# Tuning a minibinder against a Bacteroidota ATPase

A tyrosine in a loop, just after two closely spaced prolines, is the landmark of this site on a Bacteroidota ATPase. It offers both a ring to lean against and a hydroxyl for hydrogen bonding. Our binder is an 81-residue miniprotein that meets the site mainly through its first helix.

Target sequence: MNNLLLFEFSVNKENNTVTVTREFAASRDLVWDAWTKPELLDQWWAPRPYRNKTKKMDFRVGGYWLYAMISPENETHWCKADYQKIEDQVSYSCLDAFCDEEGNINVAFPRSQWNNRFSDNGDNTTVAITVQYNSLEDLEKVIQMGFKEGFTMGLNQLDELLQTVTTK

Starting binder: MENKEDAMMAFFLKIFFDTAKYLIDQVENGKMDAEFVKKIFKQLLDRLEEAMEENKDNPEYYKYLKDLYDKAYELLKKLSQ

The predicted pose of the binder on its target:
């Protein structure tokens, strides 16, 4: 019946926002878990061959997710998502930035404002994602440097992960 | 400002390169379409050319980016055979 799953990636230069809408062949509670539990995030968040490793995750308003992307040469690149708003199983927002191992923000890199919304679509789930930058310059640089390609690969990796867990 | 921009550009382009190279393994394992991966490499080469032009007055970053470009070019050539 539903042979085509939605995937849209768009850039809005008027408000410095990337908008992604993607349908996953999994229940909303499972897709929510994949975005909010470190043991799942560590399996898909970093585009391969990078590995993702959570140091600390406190998924609550005012909590944070401190994690590293680890290169094939074992170089670590630390990131922190500071959680702002959470509506259980429906949506959350966070402010994401590169940082050091202790979570001190690296101001040399753009910060990004993430807003993720999860809704049912029959047996599937639609995730609506916005990522907003402080300036058009930051948005354009992030796109030029391959954010679309990298994030798309991550979402494809999530597809693979979800197929594995739903067949068990 | 220039050092911040150069460091950010080099970091993201290295991730892009590493990811693209990984996709070649997926093509060889029958898990990825070769034409899709060729398009990714062409995008990577375009981004590297832009970064090299922006860094032509910074020999260390230029050489680093040029090395990535040459490697990506050879990988695309091999994938295209």
């Amino acid at each position: 019946m539903n042979n085509l799953l939605l995937f849209e990636f768009s850039v809005n230069k008027e408000n410095n926002t990337v908008t992604v809408t993607r349908e996953f062949a999994a229940s909303r509670d499972l897709v929510w878990d994949a975005w909010t539990k470190p043991e799942l995030l560590d399996q898909w968040w970093a585009p391969r061959p990078y590995r993702n490793k959570t140091k600390k995750m406190d998924f609550r308003v005012g909590g944070y997710w401190l994690y590293a992307m680890i290169s094939p040469e074992n170089e670590t690149h630390w990131c922190k998502a500071d959680y702002q708003k959470i509506e259980d199983q429906v949506s959350y927002s966070c402010l994401d930035a590169f940082c050091d191992e202790e979570g001190n923000i690296n101001v040399a890199f753009p910060r990004s404002q993430w807003n993720n919304r999860f809704s049912d679509n029959g047996d599937n789930t639609t995730v609506a994602i916005t990522v907003q930058y402080n300036s058009l310059e930051d948005l354009e640089k992030v796109i030029q440097m391959g954010f679309k390609e990298g994030f798309t690969m991550g979402l494809n990796q999530l597809d693979e992960l979800l197929q594995t867990v739903t067949t068990k | 400002m220039e050092n911040k921009e150069d460091a950010m550009m080099a970091f993201f382009l290295k991730i892009f390169f590493d990811t693209a190279k990984y996709l070649i393994d997926q093509v060889e394992n029958g898990k990825m379409d070769a034409e899709f991966v060729k398009k990714i490499f062409k995008q990577l080469l375009d981004r590297l050319e832009e970064a090299m032009e922006e860094n032509k007055d910074n020999p260390e970053y230029y050489k680093y980016l040029k090395d990535l470009y040459d490697k990506a070019y050879e990988l695309l050539k091999k994938l295209s055979q």

All structures and outcomes here are computed, with each effect taken from a comparison of predicted interfaces rather than from measurement. Each step mutates the running best, which at first is the starting binder.

## Step 1: D18M

We examine D18M for binding to the target, and the prediction is a large loss relative to the running best. In binder helix 1, D18 rests against target P49, Y50 and P72 and hydrogen-bonds to Y50, the landmark tyrosine. It also lies near the like charge of target E73. Methionine removes that charge, but the variant cannot be placed reliably on the target. The hydrogen bond may be worth more than any repulsion costs.

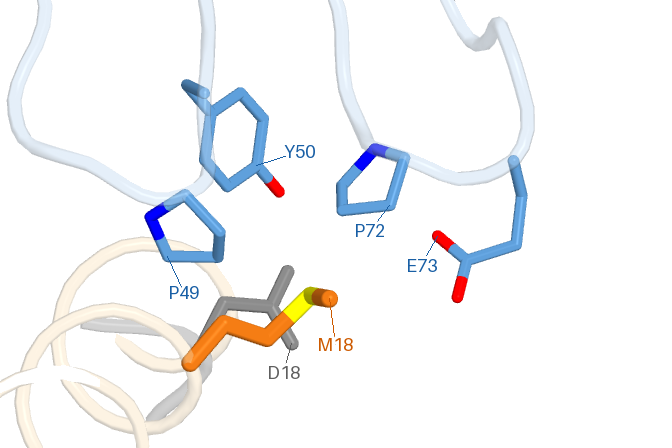
D18M beside target P49, Y50, P72 and E73, with the old side chain gray, the new one orange and target residues blue. Only one of the repeated predictions is pictured each time, with dashes for its possible hydrogen bonds; the discussion ignores those that don't recur across predictions.

## Step 2: T19F

The model says T19F weakens the interface. T19, in helix 1, hydrogen-bonds to the backbone of target R48 and touches target M153. Phenylalanine keeps the M153 contact but has no hydroxyl for the bond. Elsewhere, binder E5, F11 and L23 lose contact with target K141, F109 and M153, respectively. A bulky ring seems a poor substitute for a small polar group beside the target's backbone.

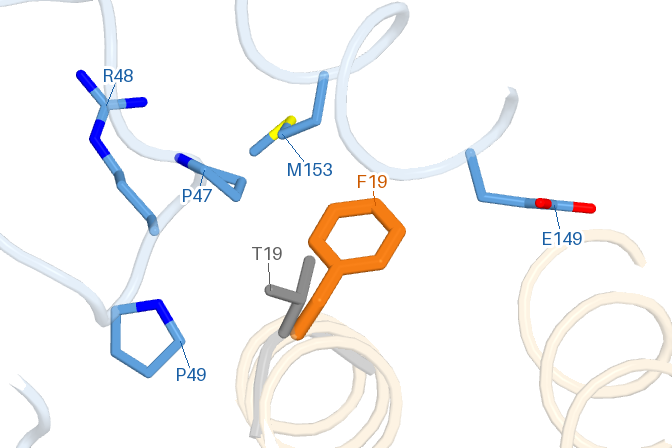
T19F with target P47, R48, P49, E149 and M153.

## Step 3: F12K and F16V

Together, F12K and F16V render the binder far less potent in the prediction. Both rings belong to helix 1: F12 nestles against target F98, F109 and M145, while F16 covers target G146 and E149. The variant has no dependable bound structure. A charge in a hydrophobic patch and a shorter side chain over the glycine could each do harm, and this pair cannot separate them.

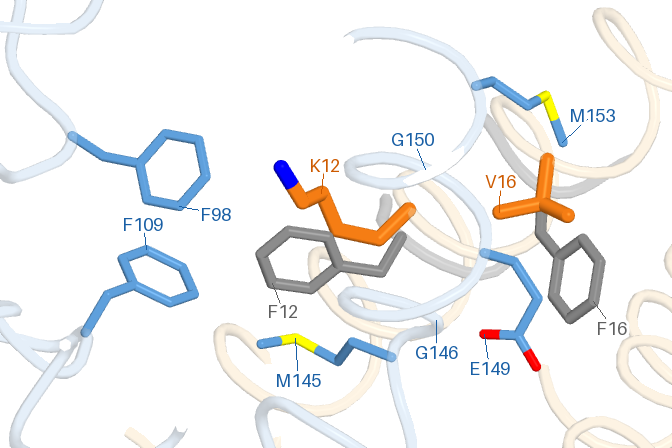
F12K and F16V with target F98, F109, M145, G146, E149 and M153.

## Step 4: Y22W

For Y22W, predicted binding is about level with the running best. Either ring at this helix 1 position lies against target R48 and P49. Binder E50 gains contact with target Q144, while the E5 and F11 contacts lost in step 2 disappear again, suggesting that those matter little. The larger ring brings no evident advantage, so Y22 stays.

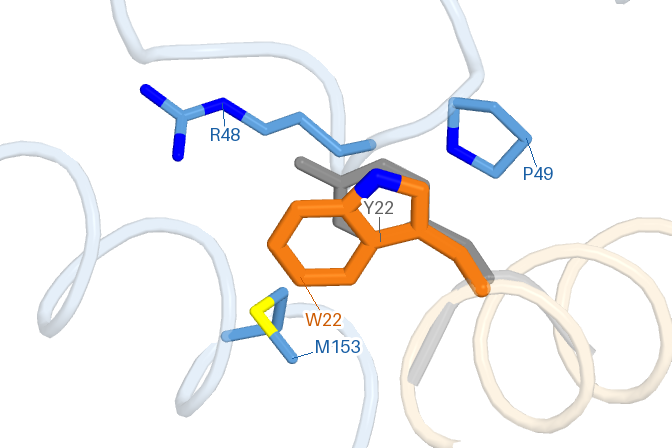
Y22W with target R48, P49 and M153.

## Step 5: F12H and R47M

According to the model, F12H with R47M weakens the interface. Histidine at binder position 12 still touches target F98 and M145 but no longer F109. In helix 2, binder R47 lies along target Q144 and hydrogen-bonds to its backbone, whereas methionine touches target M145 instead. A new hydrogen bond from binder Q43 to target E149 appears, but binder E5 nears the like-charged target E137. The more polar ring, the lost arginine bond or both may be responsible.

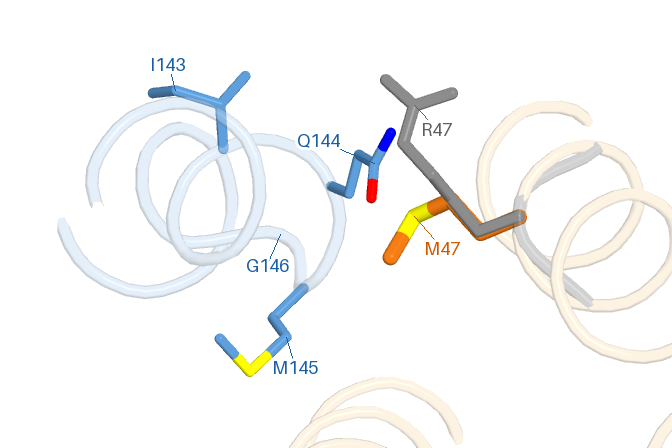
R47M with target I143, Q144, M145 and G146.

## Step 6: E5A

E5A leaves the binder neither more nor less potent, as predicted. Near the start of helix 1, E5 forms a salt bridge with target K141, while alanine makes no lasting contact. Salt bridges at an interface's edge often contribute little because water competes for both charges, which may apply here. The running best keeps E5.

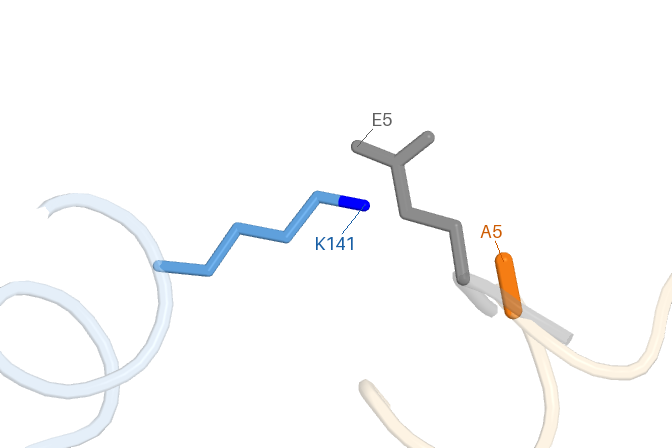
E5A with target K141.

## Step 7: T19S and E50V

With T19S and E50V, computed binding shows a gain over the running best. Serine at binder position 19 preserves both the hydrogen bond to the target R48 backbone and the contact with M153. In helix 2, binder position 50 only grazes target Q144, whether glutamate or valine. These contacts do not explain the gain, and neither mutation can be credited alone. Both carry forward.

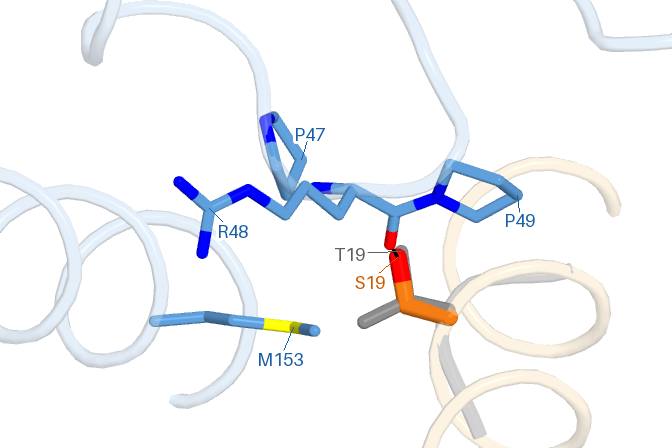
T19S with target P47, R48, P49 and M153.

## Step 8: R47F

The model says R47F greatly weakens the interface. In the running best, binder R47 touches target Q144 and forms a salt bridge with target E149. Phenylalanine contacts Q144 and M145 but cannot pair with a charge, and binder D18 loses touch with target P72. Together with step 5, this suggests that hydrophobic contact does not replace arginine's polar interactions here.

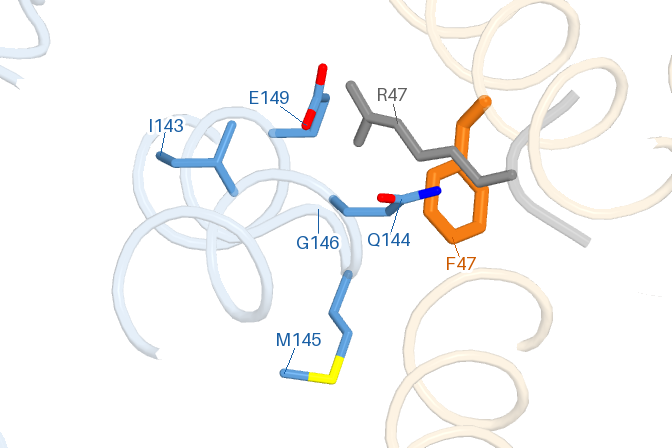
R47F with target I143, Q144, M145, G146 and E149.

## Step 9: L23V and V50I

L23V with V50I is predicted to make the binder much less potent. In the running best, L23 in helix 1 just brushes target M153, and V50 in helix 2 just brushes target Q144. The variant yields no trustworthy placement, which such light contacts do not explain. One possibility is disturbed packing within the binder itself.

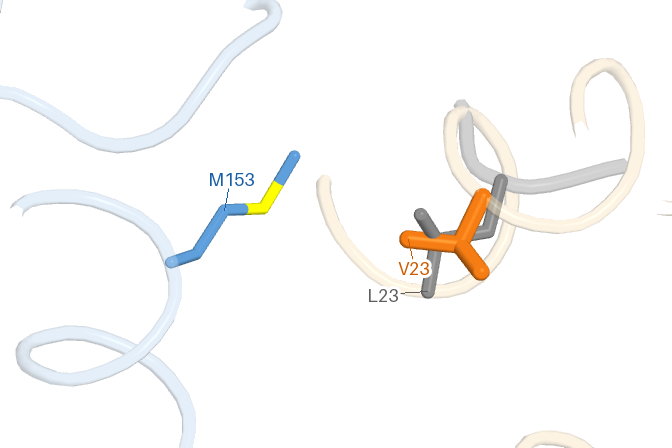
L23V with target M153.

## Step 10: M9F

Turning to M9F, we find a predicted loss of binding relative to the running best. Methionine and phenylalanine at this helix 1 position both meet target Q144 and M145, so the contacts offer no explanation. Perhaps a flexible chain fits this surface better than a rigid ring.

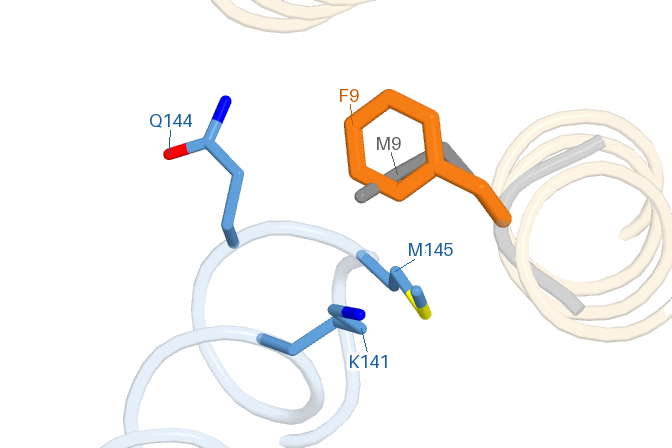
M9F with target K141, Q144 and M145.

## Step 11: D18I

The model has D18I weakening the interface severely. Isoleucine cannot reproduce the aspartate's hydrogen bond to target Y50, and again no reliable complex emerges. Both a flexible and a branched hydrophobic replacement now give a large loss, which points to the polar interaction as the missing ingredient.

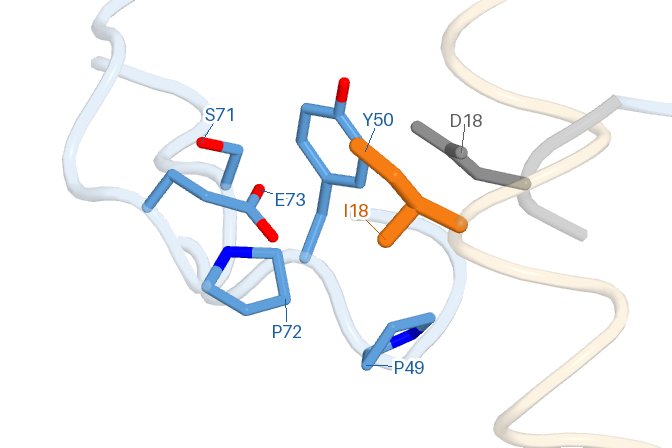
D18I with target P49, Y50, S71, P72 and E73.

## Step 12: I15R

I15R renders the binder more potent in the prediction. In the middle of helix 1, I15 touches target Y50. Arginine keeps that contact and also reaches target P47. No salt bridge appears, so the benefit plausibly comes from its long chain and flat tip covering more of the loop. R15 joins the running best.

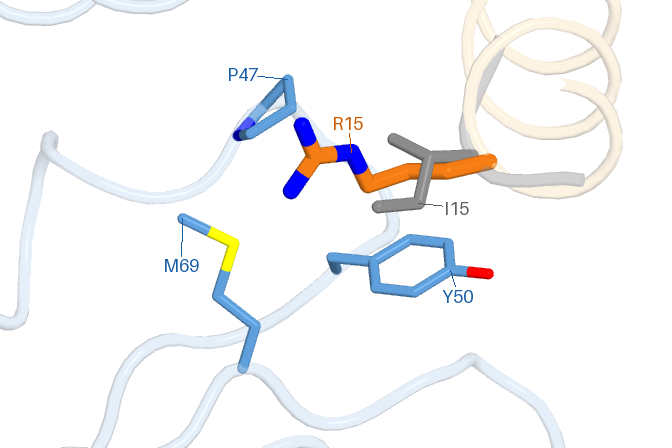
I15R with target P47, Y50 and M69.

## Step 13: F11S and K14Y

When F11S and K14Y are examined together, the result is a large drop in predicted binding. In helix 1, F11 leans on target H77 and K14 forms a salt bridge with target E73. The mutations remove the former's ring and the latter's charge, and the variant's position on the target becomes uncertain. Either change could be to blame.

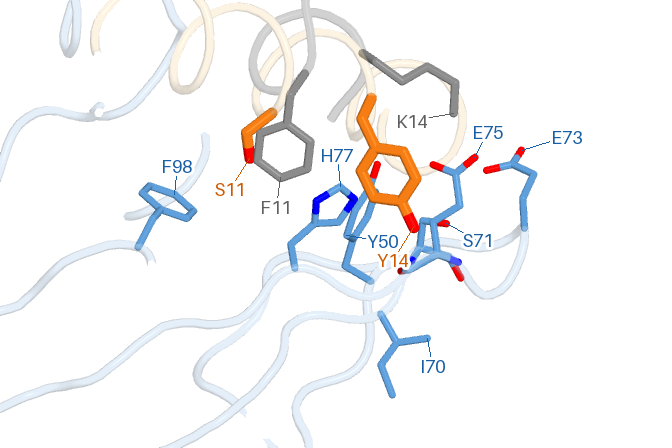
F11S and K14Y laid onto the earlier design's pose, with target Y50, E73, H77 and F98.

## Step 14: L13Y

The model says L13Y strengthens the interface. From helix 1, L13 scarcely reaches target Q144 and M145. The longer tyrosine lies against Q144 and hydrogen-bonds to it, probably turning a marginal position into a useful one. Binder M8 also gains contact with target F98, and binder R15 with target M69. Y13 is kept.

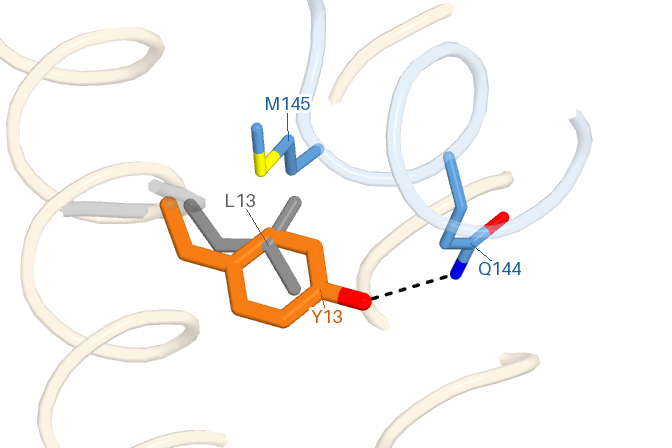
L13Y with target Q144 and M145.

## Step 15: F12L and F16L

F12L with F16L makes the binder far less potent by prediction. Binder L12 still meets target F98 and M145, while L16 retains target E149 but loses G146. Binder M9 picks up target F109, but Y22 loses target M153, and binder R47 loses a backbone hydrogen bond to target Q144. Hydrophobicity alone seems insufficient for this pair of positions, though their separate roles remain unresolved.

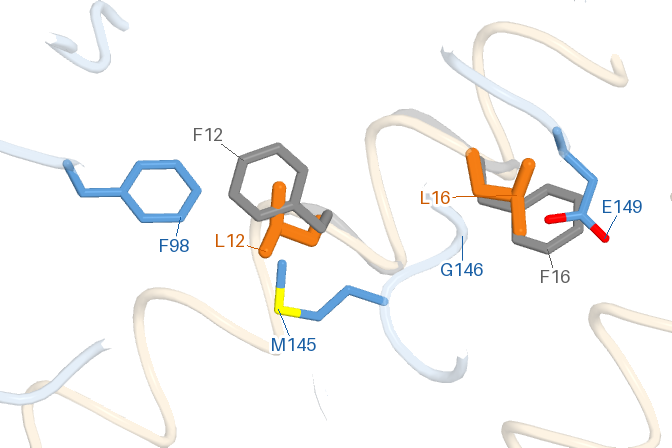
F12L and F16L with target F98, M145, G146 and E149.

## The resulting design

The overall best comes from step 14 and carries L13Y, I15R, T19S and E50V. Its modelled interface is confident, and it is predicted to bind far better than the starting design.

Final binder: MENKEDAMMAFFYKRFFDSAKYLIDQVENGKMDAEFVKKIFKQLLDRLEVAMEENKDNPEYYKYLKDLYDKAYELLKKLSQ

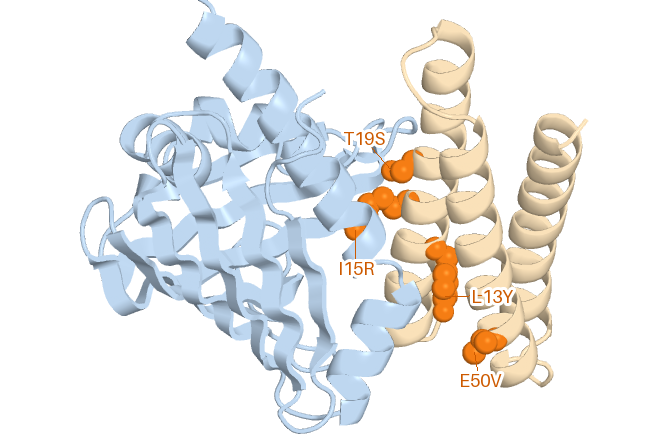
The final complex, with the target pale blue, the binder pale orange and side chains that differ from the start as orange spheres.

## What this target wants

At the target's R48–Y50 loop, the predictions favor compact hydrogen-bonding side chains: binder D18 for Y50 and S19 for the R48 backbone, with serine's gain seen only alongside V50. They also favor the reach of binder R15 across target P47, Y50 and M69. On the other side of the site, they favor binder Y13 against target Q144 and binder R47 paired with target E149.

Between these polar anchors, the favored designs keep phenylalanines at binder positions 12 and 16, over target F98, M145 and G146. They also retain F11, K14 and L23, although all five residues were changed only in paired mutations. Binder positions 5 and 22 tolerate the substitutions tried.

The predictions argue against hydrophobic replacements at binder positions 18, 19 and 47, a phenylalanine at 9, and shrinking the central rings together. Added length is favored where it reaches new target surface while leaving the polar anchors in place.